# Shaping a nanobody against a *Pseudomonas* LprI domain

A tyrosine on a target helix lies amid the modelled binding site, touched by all three of the nanobody's complementarity-determining regions (CDRs). The target is a lysozyme inhibitor LprI N-terminal domain-containing protein from *Pseudomonas*, and the binder is a 125-residue nanobody. All structures and binding effects here are computed, not measured.

Target sequence: MRQWSGHARYLAEWAVHNNRVDYASVCTNHRRGSIDYRECRKAVKQHFKRICQQSRERYAQSADAEALAREQRYCSAANGFSPMG

Starting nanobody: QVQLVESGGGSVQAGGSLRLSCAASGTTSGIYAYGWFRQAPGKEREGVAALFTSDGAAYYADSVKGRFTVSLDNAKNTVYLQMNSLKPEDTALYYCAAGRLSGSSGGRGKLQMYWGQGTQVTVSA

Predicted structure:
């Protein structure tokens, strides 16, 4: 389980399996159908976009292996994760 | 295994152009990032350009933006670096890199990074 506290009202969590974000797991530490759940998932999608950009810049600078793994993990999520679904 | 072979290096006067090629062979399915890196004598290796195969996004070092373009021909498994408006400070040994990430259980993905032997670019004033 990964954690992110970028919004003080809630902690965001998600699982990663085989270097892929489990989209169904995103923000399940909040009750499904709640306002906090939906707002958490929207915020996490924006967070994935930021990580994607940062990871690509890091890889381009130094061929950092961890940056490449993060790029694959979060750029796919930034594109494919739907906060509503 | 992936093998990378660079070509297209040479000598040119400042303001000239060169196109580098990097041919990838072997188990090339699953490559999701290419990079161009360079190392000048007495300096550390630095990133020049990267290309991500999922969406074709390209990234460049500030020193080459607007002058260099990275591209990929998927049919040939060949990545290119078009270098225009070359300057003496672009003189370096240029390396191609490729990244594959194999899935693995437990979240410990194995990154496989491959490097070519390099091709020399020399830009005279």
């Amino acid at each position: 389980m990964r954690q992110w506290s970028g919004h003080a009202r809630y902690l965001a969590e998600w699982a990663v399996h085989n270097n892929r974000v489990d989209y169904a797991s995103v923000c399940t530490n909040h009750r499904r159908g709640s306002i906090d759940y939906r707002e958490c998932r929207k915020a996490v999608k924006q967070h994935f976009k930021r990580i994607c950009q940062q990871s690509r810049e890091r890889y381009a600078q130094s061929a950092d292996a961890e940056a490449l793994a993060r790029e694959q993990r979060y750029c796919s999520a930034a594109n494919g994760f739907s906060p509503m679904g | 295994q992936v093998q990378l072979v660079e070509s297209g290096g040479g000598s040119v006067q400042a303001g000239g152009s060169l196109r580098l090629s990097c041919a990838a062979s072997g188990t090339t399915s699953g490559i999701y990032a290419y990079g161009w890196f360079r190392q000048a004598p007495g300096k550390e290796r630095e990133g020049v350009a990267a290309l991500f195969t999922s969406d074709g996004a390209a990234y460049y070092a500030d020193s080459v933006k607007g002058r260099f373009t990275v591209s990929l021909d998927n049919a040939k498994n060949t990545v290119y670096l078009q270098m225009n408006s070359l300057k003496p400070e672009d003189t370096a040994l240029y390396y191609c890199a490729a990244g594959r990430l194999s899935g693995s259980s437990g979240g410990r993905g194995k990154l496989q990074m491959y490097w070519g032997q390099g091709t020399q670019v020399t830009v005279s004033a």

Numbering runs sequentially along each chain, without an antibody scheme. Both chains have a Y59, and the central tyrosine is the target's. Each variant changes the baseline, meaning the best design so far, and is compared with it.

## Variant 1: F52Y

In this binder, F52Y is predicted to reduce binding. F52, in CDR2, packs against target R56, Y59 and E71. Tyrosine adds only a hydroxyl, yet the variant has no reliable pose, so contacts cannot explain the loss. F52 stays.

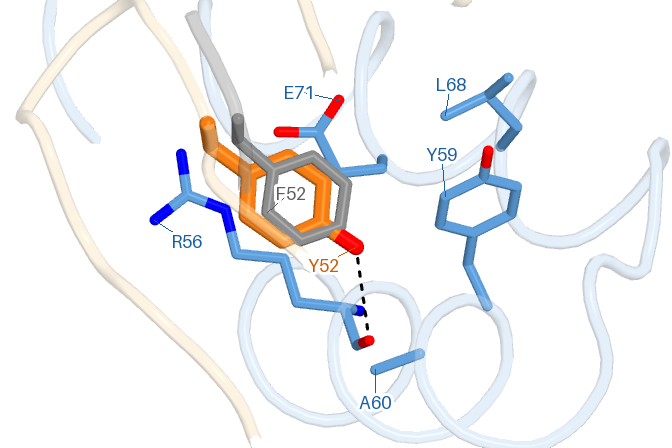
F52Y near target R56, Y59 and E71, with the old side chain gray, the new one orange and target residues blue. Here and below, any dashes link polar atoms that lie close in one sampled model; the text goes by what most predictions agree on, which may be fewer bonds.

## Variant 2: D55E

Taken alone, the D55E variant may well bind less tightly than the baseline, by prediction. D55, in CDR2, forms a salt bridge with target R56. Glutamate keeps it and adds a hydrogen bond to target N79, but binder L101 loses its packing on target Q72. The longer side chain may shift the fit, and D55 is retained.

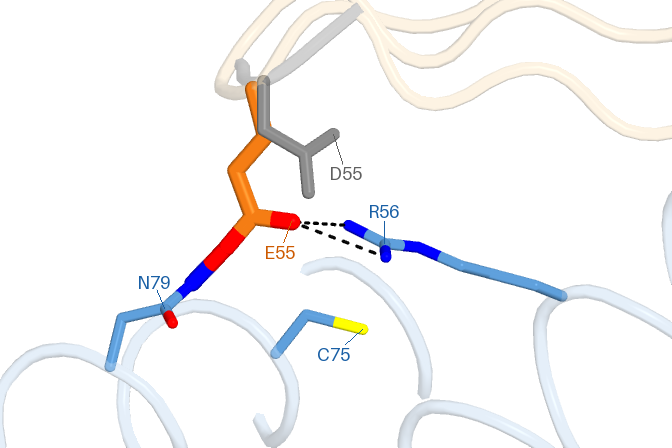
D55E with target R56, C75 and N79.

## Variant 3: M113N

From what the model says, M113N likely enhances binding. The CDR3 methionine rests against target Y59, whereas asparagine hydrogen-bonds to that tyrosine and to the backbone of target A63. Binder A50 stops packing on the tyrosine, but the well-placed amide appears to outweigh this. M113N enters the baseline.

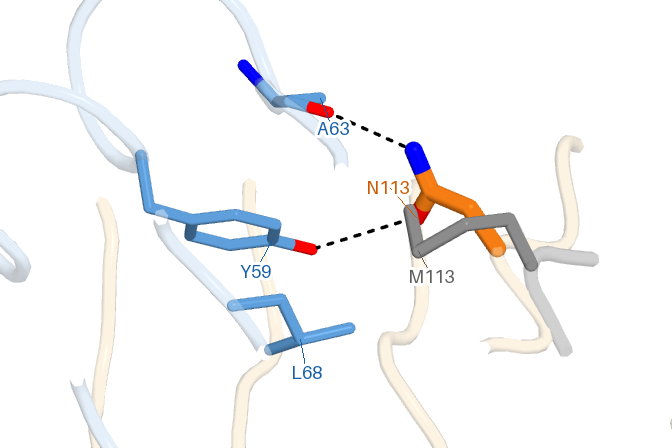
M113N with target Y59, A63 and L68.

## Variant 4: N113L

In this binder, N113L is expected to reduce binding. Leucine packs on target A65 and L68, and binder A50 regains contact with target Y59. However, a hydrocarbon side chain cannot make the asparagine's hydrogen bonds, and the extra packing seems a poor exchange. N113 stays.

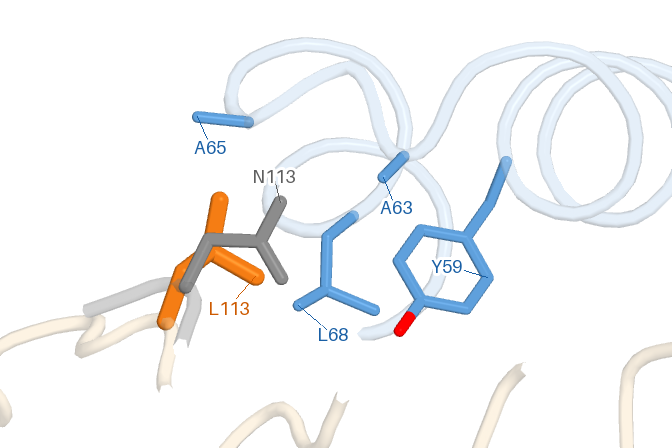
N113L with target Y59, A63, A65 and L68.

## Variant 5: D55N

On its own, the D55N variant is predicted to bind far less tightly than the baseline. Asparagine has nearly the shape of aspartate but lacks the charge for a salt bridge with target R56. No dependable pose emerges, which suggests that the charge helps anchor CDR2. D55 is kept.

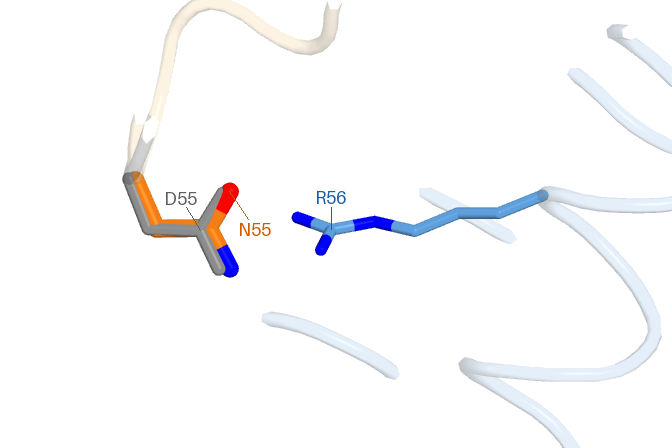
D55N beside target R56, with the variant laid onto the earlier design's pose.

## Variant 6: F52W

According to the model, F52W likely diminishes binding. Tryptophan touches the same target residues as phenylalanine: R56, Y59 and E71. Nearby, the binder's own Y59 gives up packing on target R56 and gains it on A60, so the larger ring may disturb its neighbours. F52 remains.

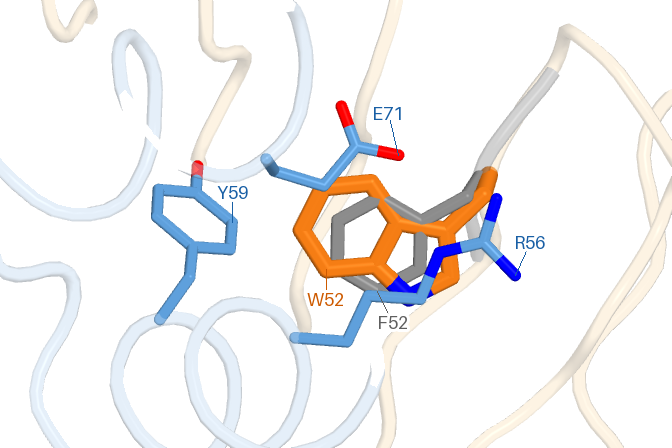
F52W with target R56, Y59 and E71.

## Variant 7: A98L and G99R

In this binder, A98L with G99R is predicted to reduce binding sharply. Both small CDR3 residues graze target Y59, and G99 also brushes L68. The enlarged pair yields no credible pose. Crowding is plausible, but neither change can be singled out, and both are dropped.

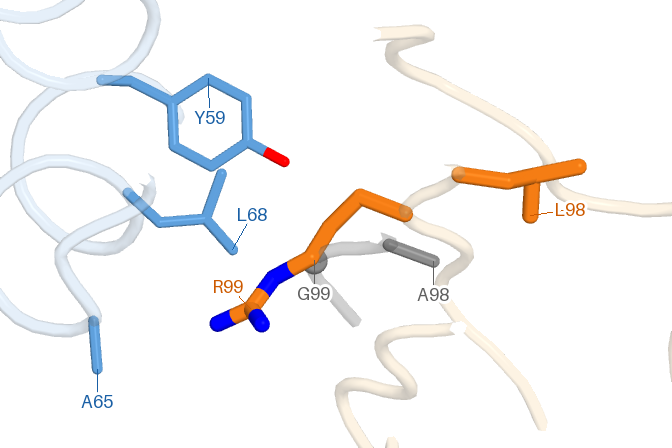
A98L and G99R with target Y59, A65 and L68.

## Variant 8: A50V and G106S

Taken together, A50V and G106S may well give tighter binding than the baseline, the model suggests. In CDR2, A50 packs on target A60, while the larger valine also reaches target Y59. In CDR3, G106 has no consistent contact, and serine only skims target N18. Valine's hydrophobic packing is the more visible gain, but the changes are not tested separately. Both join the baseline.

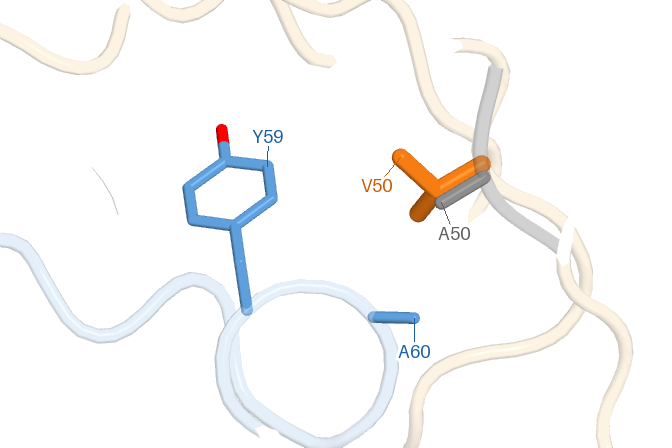
A50V with target Y59 and A60.

## Variant 9: D55R and S105Y

From what the model says, D55R with S105Y likely diminishes binding severely. D55R replaces the salt-bridge partner of target R56 with a like charge, and S105Y adds a large ring where CDR3 just brushes target N18. The pose becomes uncertain. Repulsion is a reasonable suspect, though the tyrosine may contribute, and neither change is kept.

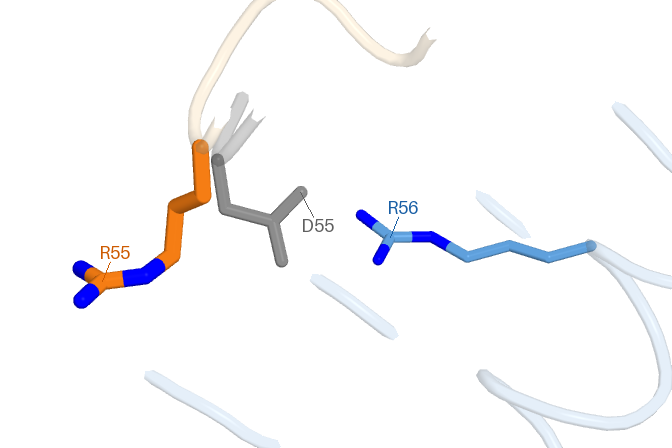
D55R beside target R56, with the variant laid onto the earlier design's pose.

## Variant 10: Y32F and V50D

In this binder, Y32F with V50D is expected to reduce binding greatly. Y32F removes the hydroxyl from a CDR1 ring that packs on target Q72. V50D puts a charge where valine lies against target Y59 and A60. Burying a carboxylate is generally costly, but with paired changes and no trustworthy pose, that explanation is tentative. Both are discarded.

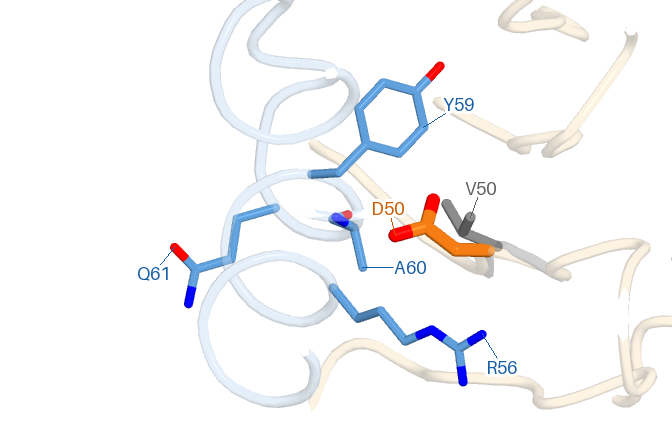
V50D near target R56, Y59, A60 and Q61, with the variant laid onto the earlier design's pose.

## Variant 11: D55E

Taken alone on the updated baseline, D55E is predicted to bind far less tightly. Glutamate again preserves the salt bridge to target R56 and hydrogen-bonds to N79. These contacts do not explain so large a loss, although they show that keeping the charge is insufficient. D55 stays.

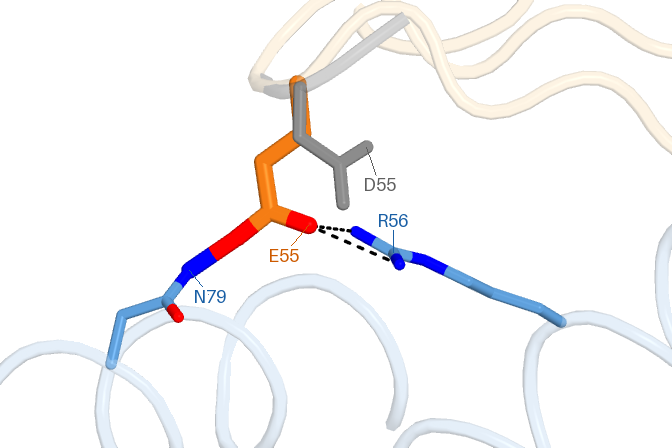
D55E with target R56 and N79.

## Variant 12: N113L

By the model's account, N113L likely diminishes binding on this baseline too. Leucine now packs on target Y59, replacing the hydrogen bonds to that residue and the A63 backbone. Binder Y32 gains packing and a backbone hydrogen bond at target L68, while binder A33 loses contact with target Y59. The amide's bonds again seem more valuable, and N113 is retained.

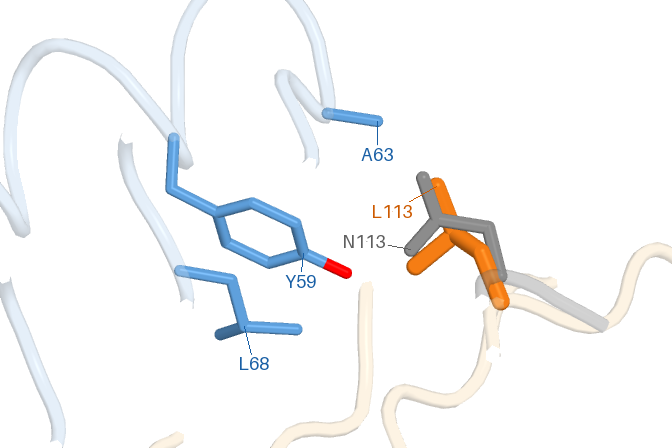
N113L with target Y59, A63 and L68.

## Variant 13: Y59R

In this binder, Y59R is predicted to leave binding about the same. The binder's CDR2 tyrosine packs on target R56 and E57. Arginine packs on R56 and A60 and hydrogen-bonds to Q53, apparently an even trade. The baseline keeps its tyrosine.

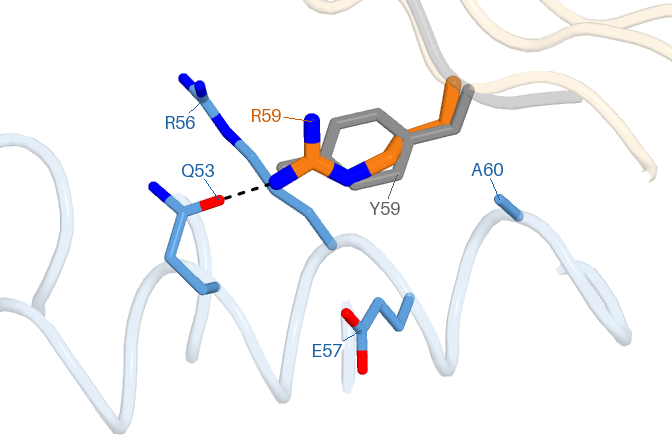
Binder change Y59R with target Q53, R56, E57 and A60.

## Variant 14: Y59L

Taken alone, the Y59L variant may well bind as tightly as the baseline, by prediction. Leucine keeps the tyrosine's packing on target R56 and E57 and also touches A60. An aromatic ring therefore seems unnecessary here, but with no clear gain the baseline stands.

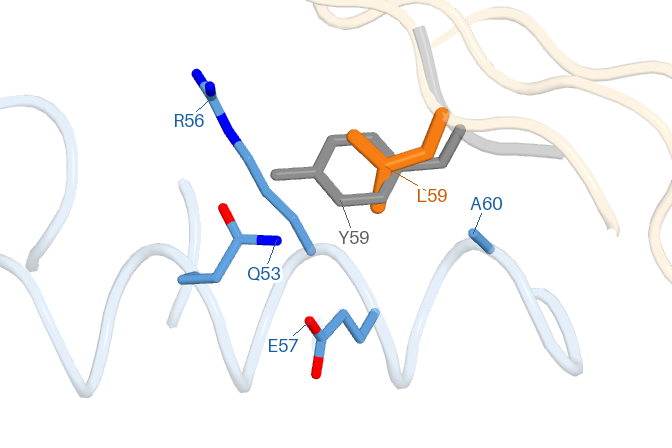
Binder change Y59L with target Q53, R56, E57 and A60.

## Variant 15: D55N and Y59E

From what the model says, D55N with Y59E likely diminishes binding. The nanobody adopts a different pose, in which N55 hydrogen-bonds to target E57 and E59 only grazes target M1. The salt bridge to target R56 and the tyrosine's packing are both gone. A new acid at binder position 59 does not appear to replace the one at 55, and neither change is adopted.

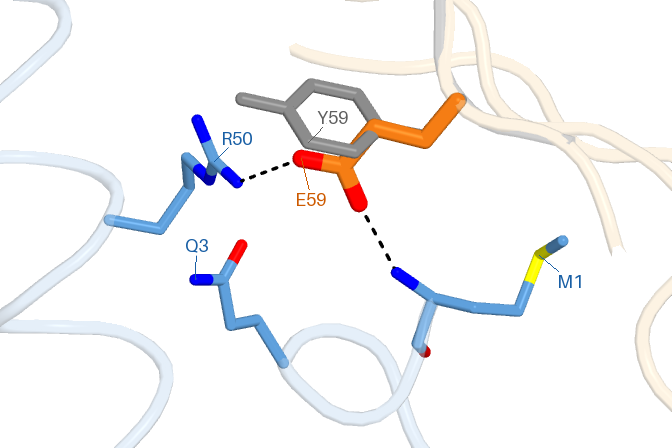
Y59E near target M1, Q3 and R50, with the old binder laid onto the new pose.

## Variant 16: N113R

In this binder, N113R is expected to reduce binding. Arginine keeps a hydrogen bond to the target A63 backbone and packs on A65, but loses the bond to target Y59. Binder Y32 gains packing and a backbone hydrogen bond at target L68. Polarity alone seems insufficient at position 113, where the short amide reaches both partners. N113 stays.

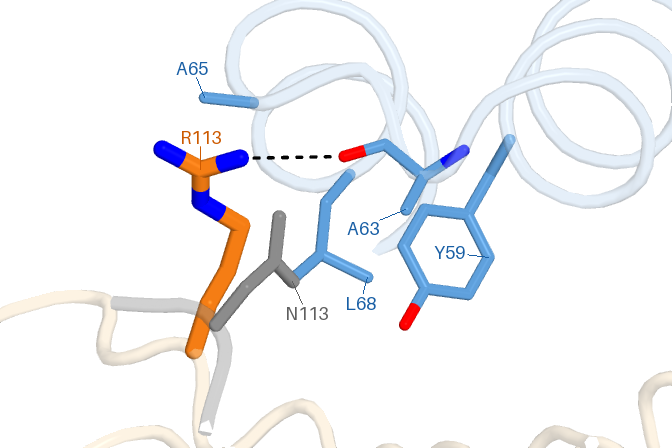
N113R with target Y59, A63, A65 and L68.

## Variant 17: Y32L

Taken alone, the Y32L variant may well bind more tightly than the baseline, the model indicates. In CDR1, the baseline's tyrosine packs on target Q72, whereas leucine packs on both Q72 and L68. The compact, branched side chain probably fits better against the target's leucine. Y32L is carried forward.

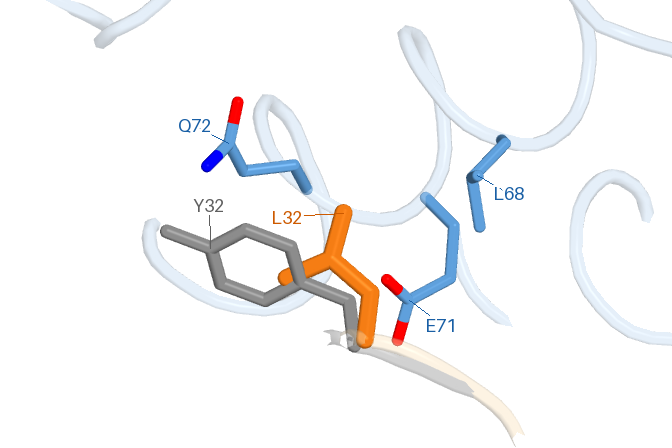
Y32L with target L68, E71 and Q72.

## Variant 18: G99V

According to the model, G99V likely diminishes binding greatly. Glycine only brushes target Y59 and L68, while valine packs on both and on A65. The surrounding interface rearranges: binder L32 loses target Q72, A33 moves from target Y59 to L68, and F37 moves from target S62 to Y59. Binder G47 also gains a backbone hydrogen bond with target A60. The added bulk seems to displace the established fit, so G99 stays.

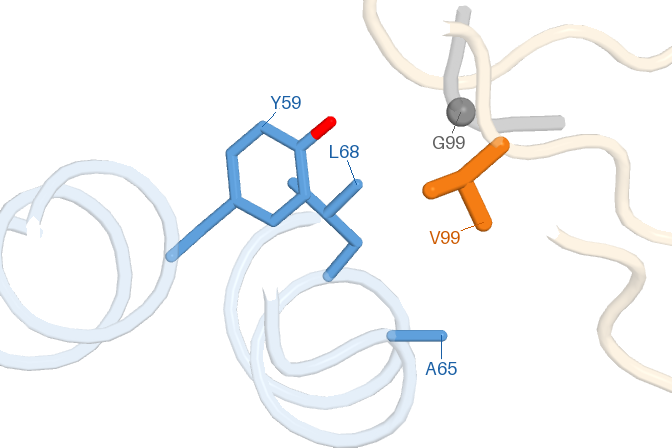
G99V with target Y59, A65 and L68.

## Variant 19: F52Y

In this binder, F52Y is now predicted to leave binding essentially unaltered. Tyrosine keeps the packing on target R56, Y59 and E71 and adds a hydrogen bond to the R56 backbone. Its earlier penalty thus seems to depend on the surrounding sequence. Without a clear gain, F52 remains.

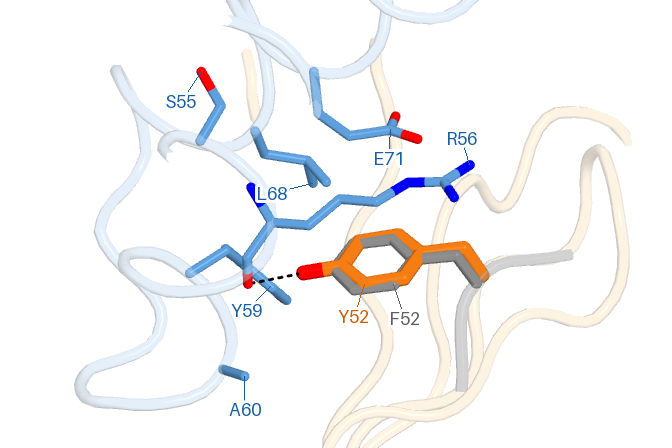
F52Y with target S55, R56, Y59, A60, L68 and E71.

## The resulting design

The best design carries Y32L, A50V, G106S and M113N. Its interface is modelled with confidence, and it is predicted to bind far better than the starting nanobody.

Final sequence: QVQLVESGGGSVQAGGSLRLSCAASGTTSGILAYGWFRQAPGKEREGVAVLFTSDGAAYYADSVKGRFTVSLDNAKNTVYLQMNSLKPEDTALYYCAAGRLSGSSSGRGKLQNYWGQGTQVTVSA

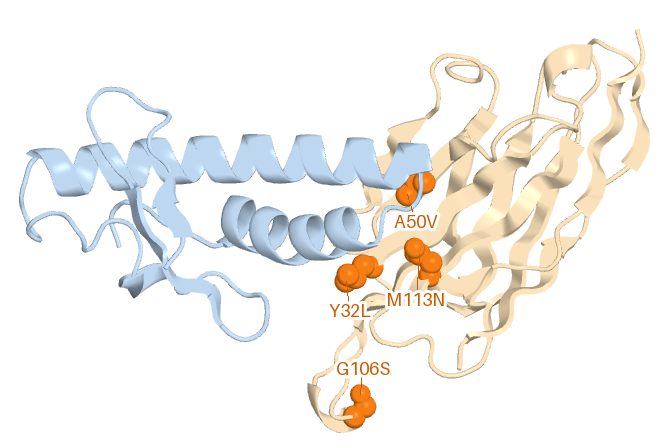
The final complex, with the target pale blue, the binder pale orange and side chains that differ from the start shown as orange spheres.

## What this target favors

The predictions favor a close fit around target Y59 and a charged anchor at target R56. Binder A33, V50 and F52 pack on the tyrosine, while a short amide at 113 hydrogen-bonds to it and to the target A63 backbone. Aspartate at binder position 55 pairs with R56, supported by a hydrogen bond from binder S54.

Leucine suits binder position 32, against target L68 and Q72. Valine suits 50, though its predicted benefit is seen only alongside G106S. Phenylalanine suffices at 52, and binder position 59 accepts tyrosine, arginine or leucine. Framework residues F37, G47 and W115 hold the target's Q61 to A63 stretch throughout the final pose.

The predictions discourage lengthening or neutralizing D55, replacing N113 with leucine or arginine, enlarging F52 to tryptophan and adding bulk at G99. A positive charge at 55, an acid at 50 and bulk at 98 are also suspect, although each appears only in a paired change. On this surface, extra contacts seem to help only when the surrounding fit is largely preserved.